Q: The target is a zinc finger protein: MIEAVMAKYFPGWDPPEDDGRTWIPAECPVHGDENPSAGVSYELNSFVCHACGYSGDVYKIIQQEEGVDFAEATQVAETIAGDSGVEIPRSLRRKRRRRISRPARFSPA

The starting minibinder is: SRAYRIFKKYFKDKETFFQLYFFYAYIINNEEEDEEDDEAFNRALERLRRKYPYPFEKFKKIYYFLVQ

Here is the predicted structure of the unmutated complex.
Amino acid sequence: MIEAVMAKYFPGWDPPEDDGRTWIPAECPVHGDENPSAGVSYELNSFVCHACGYSGDVYKIIQQEEGVDFAEATQVAETIAGDSGVEIPRSLRRKRRRRISRPARFSPA
Amino acid sequence: SRAYRIFKKYFKDKETFFQLYFFYAYIINNEEEDEEDDEAFNRALERLRRKYPYPFEKFKKIYYFLVQ
Repeated sequence: MIEAVMAKYFPGWDPPEDDGRTWIPAECPVHGDENPSAGVSYELNSFVCHACGYSGDVYKIIQQEEGVDFAEATQVAETIAGDSGVEIPRSLRRKRRRRISRPARFSPA
Repeated sequence: SRAYRIFKKYFKDKETFFQLYFFYAYIINNEEEDEEDDEAFNRALERLRRKYPYPFEKFKKIYYFLVQ
């Protein structure tokens, strides 16, 4: 799904081959550097650039590029998937917008 | 950035650095509250822990240092 979303908004972006790594080096289409400064995750359907800070999963990217909220972004994602002949993974379909951040992914104890 | 420099300082292996830094960046940039998304993340995280057991322990320490 991330490949289809990136191709829609950045048609000149050259998606790296999926070699099964969680994060795969990629060029950033946002700031246009000569060296790969980003990573894409086909597993997590996400893009991150450490140089310019552009990042997100498929829904966040849609929100950023279309200027829409999460609910509208889910509809845009369905359209992109249909136009590209891909399925939206269940893990993406189950995402919901919440106001609370939870940075503690590893229990301190 | 500060996080990038710290990760580069403590992880000398290029592949280990890349996987752990981008995982960290994902956590910080995609703080999702949907419990169903935790399963995909947890599978990826567990695979990372199994593949890089000693670097993963260091990664956890750096993570907590940075998010405090």

Every effect on binding described here, like every structure, comes from computation rather than experiment.

What does p.Gln19Ile + p.Phe22Leu + p.Tyr26Gln do to the binder?

A: All three original residues touch target Trp23, with binder Gln19 hydrogen-bonding to its backbone. The mutant is predicted to be severely damaging. No reliable pose emerges, perhaps because two rings and a hydrogen bond disappear together.

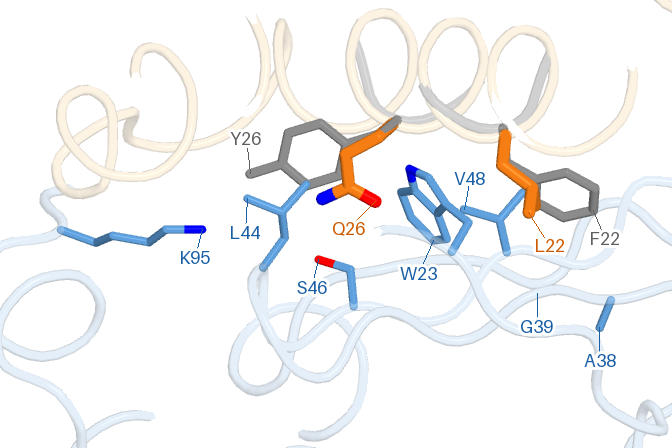
p.Phe22Leu + p.Tyr26Gln on the parent's pose, with old side chains gray, new ones orange, and target residues including Trp23 and Val48 blue. Each close-up shows one of several predicted models, with close polar atoms joined by dashes; the text follows the consensus of the predictions, so the two can differ.

Q: What about p.Asn29Asp + p.Asp34Tyr + p.Val67Thr?

A: Binder Asn29 hydrogen-bonds to target Ser55 and Lys60, loop residue Asp34 grazes target Arg98, and Val67 makes no lasting contact. The combination is predicted to be advantageous and becomes the parent sequence. Asp29 keeps the Ser55 bond, while Tyr34 and Thr67 contribute little contact. New hydrogen bonds from neighboring residues to target Lys95 and Arg98 may explain the gain.

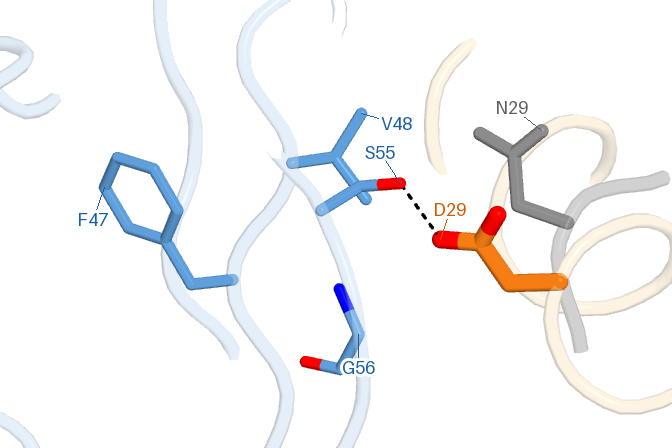
p.Asn29Asp beside target Ser55 and Gly56.

Q: And p.Tyr26Phe + p.Glu35Asp + p.Phe41Tyr?

A: Binder Tyr26 hydrogen-bonds to target Lys95, Glu35 pairs with target Arg94, and Phe41 brushes target Leu44 and Arg105. These substitutions are predicted to be very damaging. The pose is uncertain, but losing the hydroxyl and shortening the acid could break both polar links.

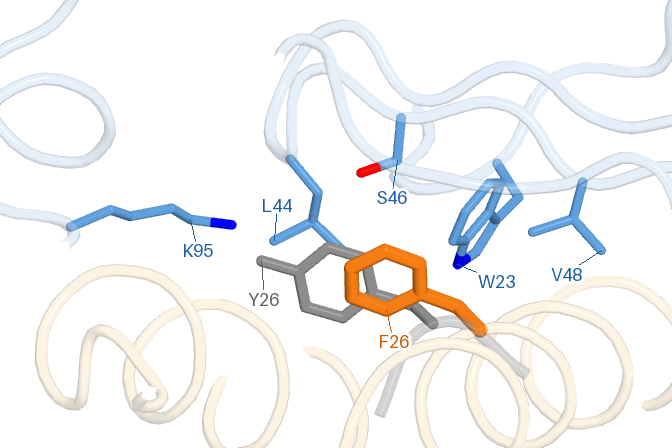
p.Tyr26Phe near target Trp23, Leu44 and Lys95.

Q: How does p.Phe18Gln + p.Ala40Ile fare?

A: Binder Phe18, in helix 2, covers target Trp23, Ile24 and Pro25, whereas Ala40 scarcely reaches the target. The pair is predicted to be damaging. Ile40 meets target Glu43, but Gln18 only skims Pro25, suggesting that an amide poorly suits this nonpolar patch.

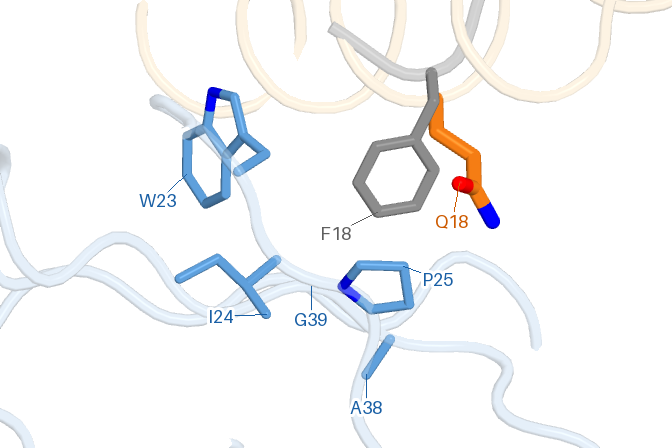
p.Phe18Gln with target Trp23, Ile24 and Pro25.

Q: What happens with p.Tyr4Trp + p.Tyr34Arg?

A: Binder Tyr4 rests on target His50, and Tyr34 lightly touches target Arg96 and Arg98. A strongly damaging effect is predicted. Neither replacement holds a contact, and the binder shifts, pulling its Phe18 off the target. Tryptophan's bulk or repulsion between arginines could be responsible.

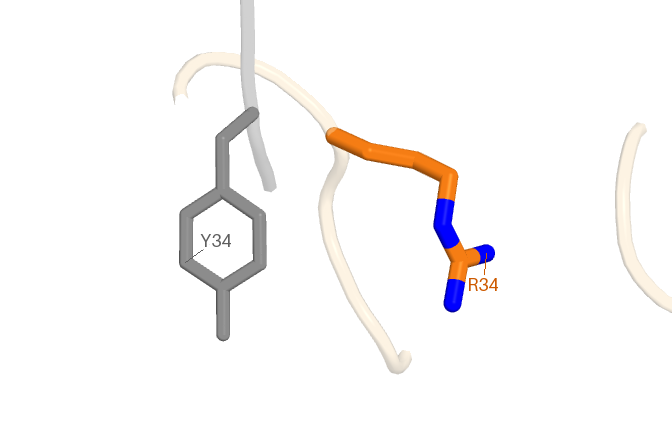
p.Tyr34Arg with the parent laid onto the new pose and no target residue near enough to draw.

Q: And p.Phe18Met + p.Leu45Met?

A: Binder Phe18 lies across target Trp23 to Pro25, and Leu45 meets target Phe106. This mutant is predicted to be damaging. In a shifted pose, Met18 retains only Pro25 and Met45 loses contact, so hydrophobicity without the original shapes seems insufficient.

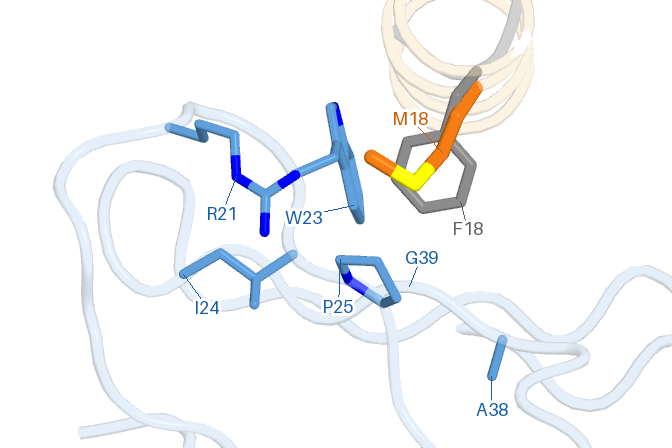
p.Phe18Met beside target Trp23 and Pro25.

Q: What of p.Gln19Asn + p.Phe59Trp?

A: Binder Gln19 bonds to the backbone of target Trp23, while Phe59 touches target Phe106. Together the substitutions are predicted to be highly damaging. Trp59 keeps its contact, but Asn19 loses the bond, probably because it is shorter. A salt bridge to target Arg21 also disappears.

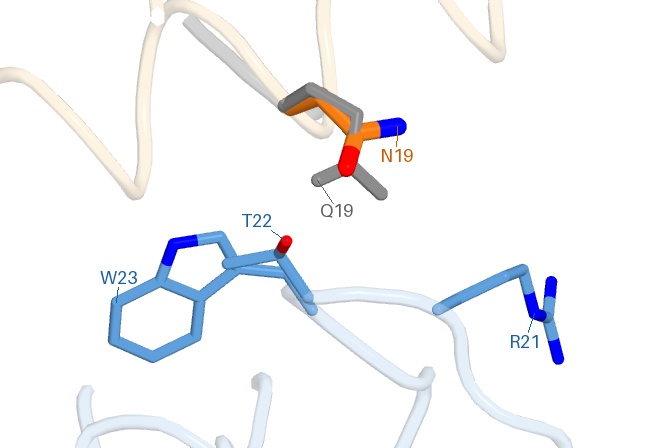
p.Gln19Asn with target Arg21, Thr22 and Trp23.

Q: How about p.Phe41Tyr + p.Ala44His?

A: In binder helix 3, Phe41 grazes target Leu44 and Arg105, and Ala44 sits against that same leucine. The result is predicted to be severely damaging, with no dependable pose. Histidine may crowd the site, although Tyr41 has now appeared in two such mutants.

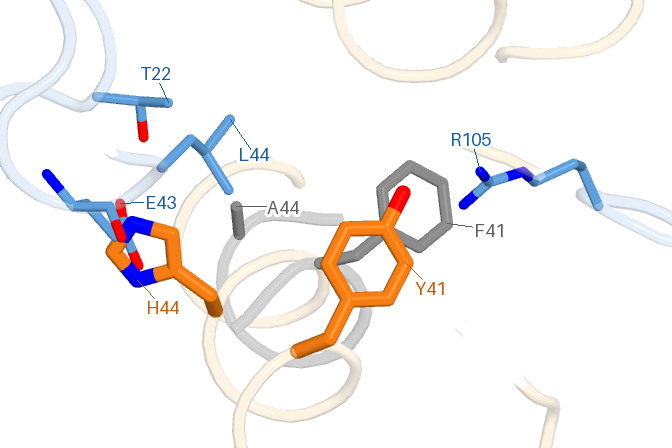
p.Phe41Tyr + p.Ala44His on the parent's pose, near target Leu44 and Arg105.

Q: What does p.Glu15Ala + p.Tyr26His do?

A: Binder Glu15 forms the salt bridge with target Arg21, and Tyr26 contacts target Trp23, Leu44, Ser46 and Lys95. Replacing both is predicted to be very damaging. The binder docks differently, with Ala15 free and His26 bonded to target Asp57, suggesting that one or both originals anchor the parent's pose.

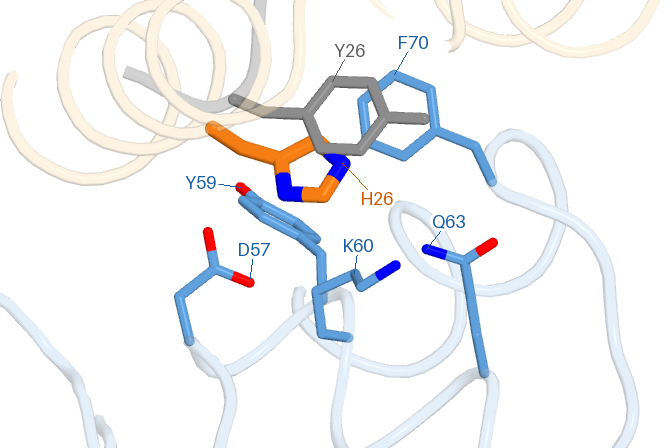
p.Tyr26His near target Asp57, Tyr59 and Phe70, with the parent laid onto the new pose.

Q: And p.Tyr4Phe + p.Gln19Ser + p.Ala44Met?

A: The originals touch target His50, Trp23 and Leu44, respectively. The mutant is predicted to be strongly damaging. Phe4 and Met44 keep their partners as the pose shifts, but Ser19 lacks the backbone bond. Like asparagine, serine may be too short.

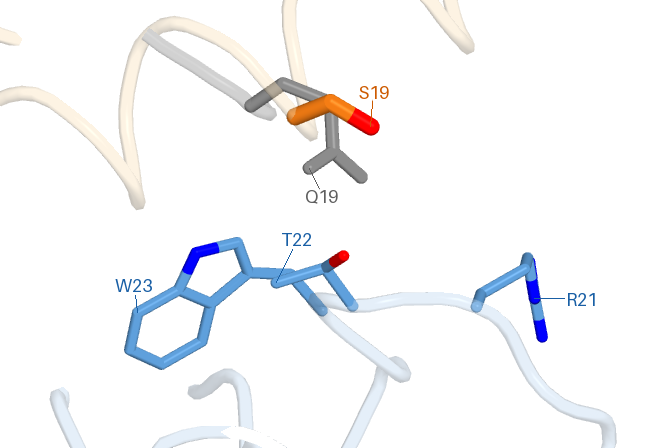
p.Gln19Ser beside target Thr22 and Trp23.

Q: What about p.Phe22Tyr + p.Glu33His?

A: Binder Phe22 nestles among target Trp23, Ala38, Gly39 and Val48, while Glu33 lies near the like-charged target Asp57. The pair is predicted to be tolerated, with essentially no change, so the parent sequence stays. Tyr22 adds a bond to the backbone of target Ser37, and His33 meets target Lys95. The contacts do not explain why no gain follows.

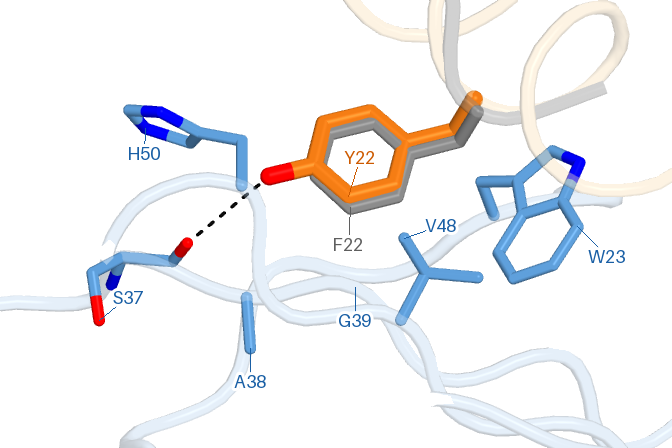
p.Phe22Tyr among target Trp23, Ser37 and Val48.

Q: How does p.Phe18Ala + p.Phe23Val turn out?

A: Binder Phe18 covers the target's Trp23 patch, and Phe23 touches target Leu44. The prediction is a severely damaging effect. Ala18 loses contact and Val23 merely brushes Trp23, so the smaller side chains probably bury too little surface.

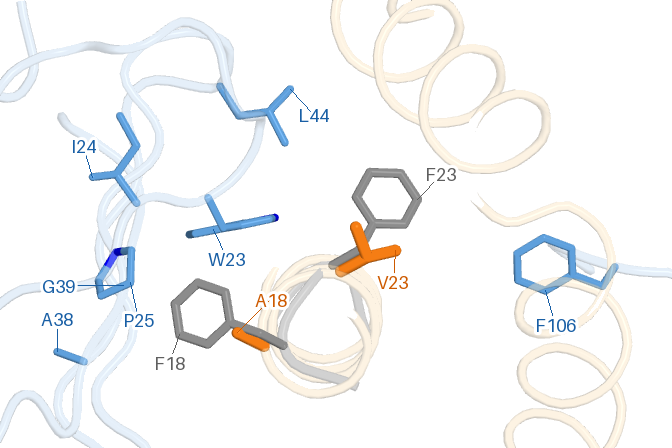
p.Phe18Ala + p.Phe23Val with target Trp23, Pro25 and Leu44.

Q: And p.Ala25Val + p.Glu33Tyr?

A: Binder Ala25 touches target Val48, and Glu33 sits near target Asp57. This mutant is predicted to be advantageous and becomes the parent sequence. Val25 stays on Val48, while Tyr33 lies against target Phe70, Arg96 and Arg97 and hydrogen-bonds to Gln63 and, through backbone, Arg98. Added packing may matter more than removing repulsion, since the His33 mutant brings no gain.

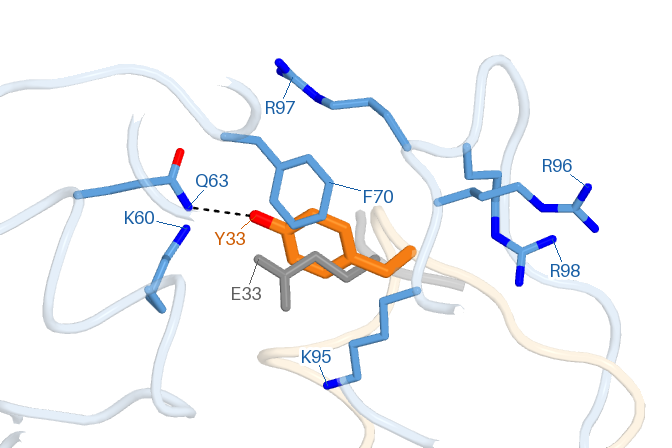
p.Glu33Tyr among target Gln63, Phe70 and Arg96 to Arg98.

Q: What happens with p.Val25Ser + p.Tyr33Val?

A: Binder Val25 and Tyr33 make the contacts just described, and replacing them is predicted to be damaging. Ser25 still reaches target Val48, but Val33 keeps only target Phe70. Reduced packing is a likely cause.

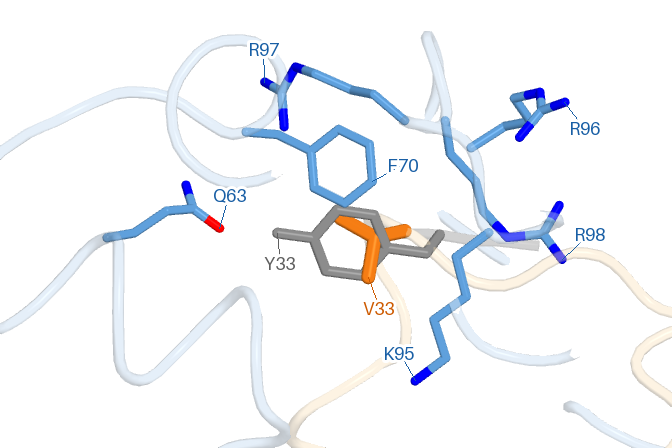
p.Tyr33Val near target Phe70 and Arg97.

Q: What of p.Phe41Arg + p.Tyr54Glu?

A: Binder Phe41 now rests on target Arg105, and Tyr54 has no lasting contact. The pair is predicted to be advantageous and joins the parent sequence. Arg41 lies against target Phe106, Glu54 stays free, and polar links to target Lys95 and Lys60 form elsewhere. A cation against an aromatic ring may help, but neither substitution is tested alone.

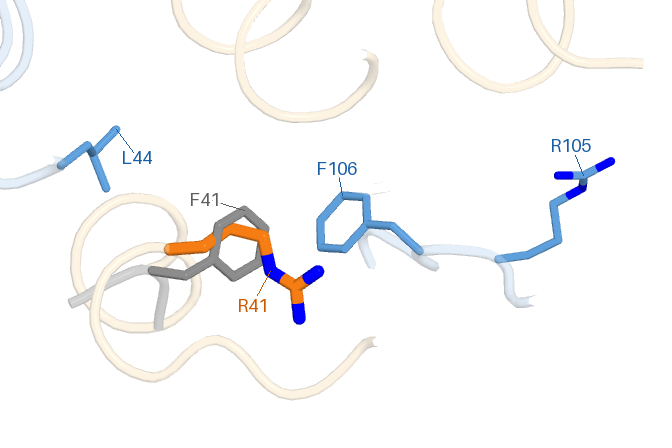
p.Phe41Arg beside target Arg105 and Phe106.

Q: And p.Tyr4Arg + p.Glu15Met + p.Tyr33Phe?

A: Binder Tyr4 touches target His50, Glu15 pairs with target Arg21, and Tyr33 now contacts target Lys60, Arg97 and Arg98. The combination is predicted to be highly damaging. No trustworthy pose remains to show why, though methionine cannot keep the salt bridge.

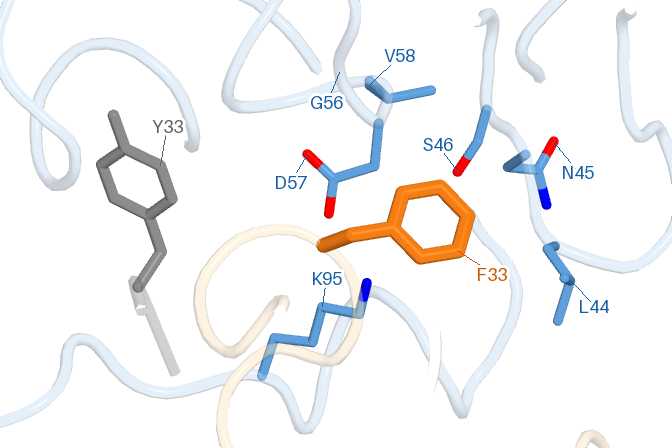
p.Tyr33Phe on the parent's pose, with target Asp57 and Lys95.

Q: Which design is best overall?

A: The one carrying p.Ala25Val + p.Asn29Asp + p.Glu33Tyr + p.Asp34Tyr + p.Phe41Arg + p.Tyr54Glu + p.Val67Thr, which has a confidently modelled interface and is predicted to bind far better than the start.

Its sequence is: SRAYRIFKKYFKDKETFFQLYFFYVYIIDNEEYYEEDDEARNRALERLRRKYPEPFEKFKKIYYFLTQ

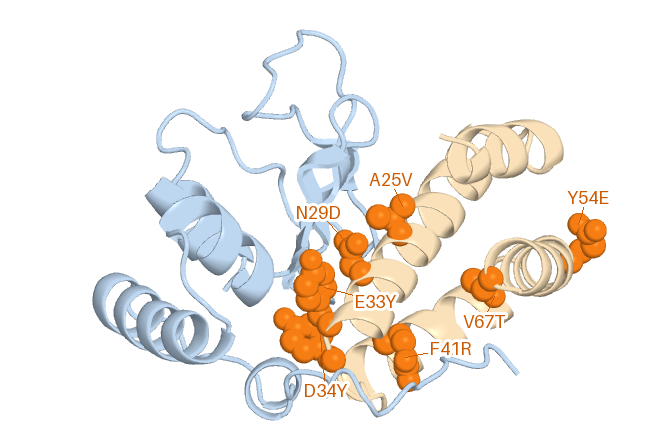
The final complex, with the target pale blue, the binder pale orange and substituted side chains as orange spheres.

Q: What does this target want from a binder?

A: Substitutions come in groups here, so individual preferences are inferences. The predictions favor an aromatic face on binder helix 2 around target Trp23: Phe18, phenylalanine or tyrosine at 22, and Tyr26 with its hydroxyl. Binder Gln19 supplies the backbone hydrogen bond, Glu15 pairs with target Arg21, and Tyr4 and Val25 cover target His50 and Val48.

They also favor binder Asp29 beside target Ser55 and Lys60, tyrosines at 33 and 34 along the target's basic stretch from Lys95 to Arg98, and binder Arg41 and Leu45 against target Phe106. They argue against removing the binder's ring at 18, shortening Gln19, replacing Tyr26 or Glu15, enlarging Ala44, or putting a positive charge at 34.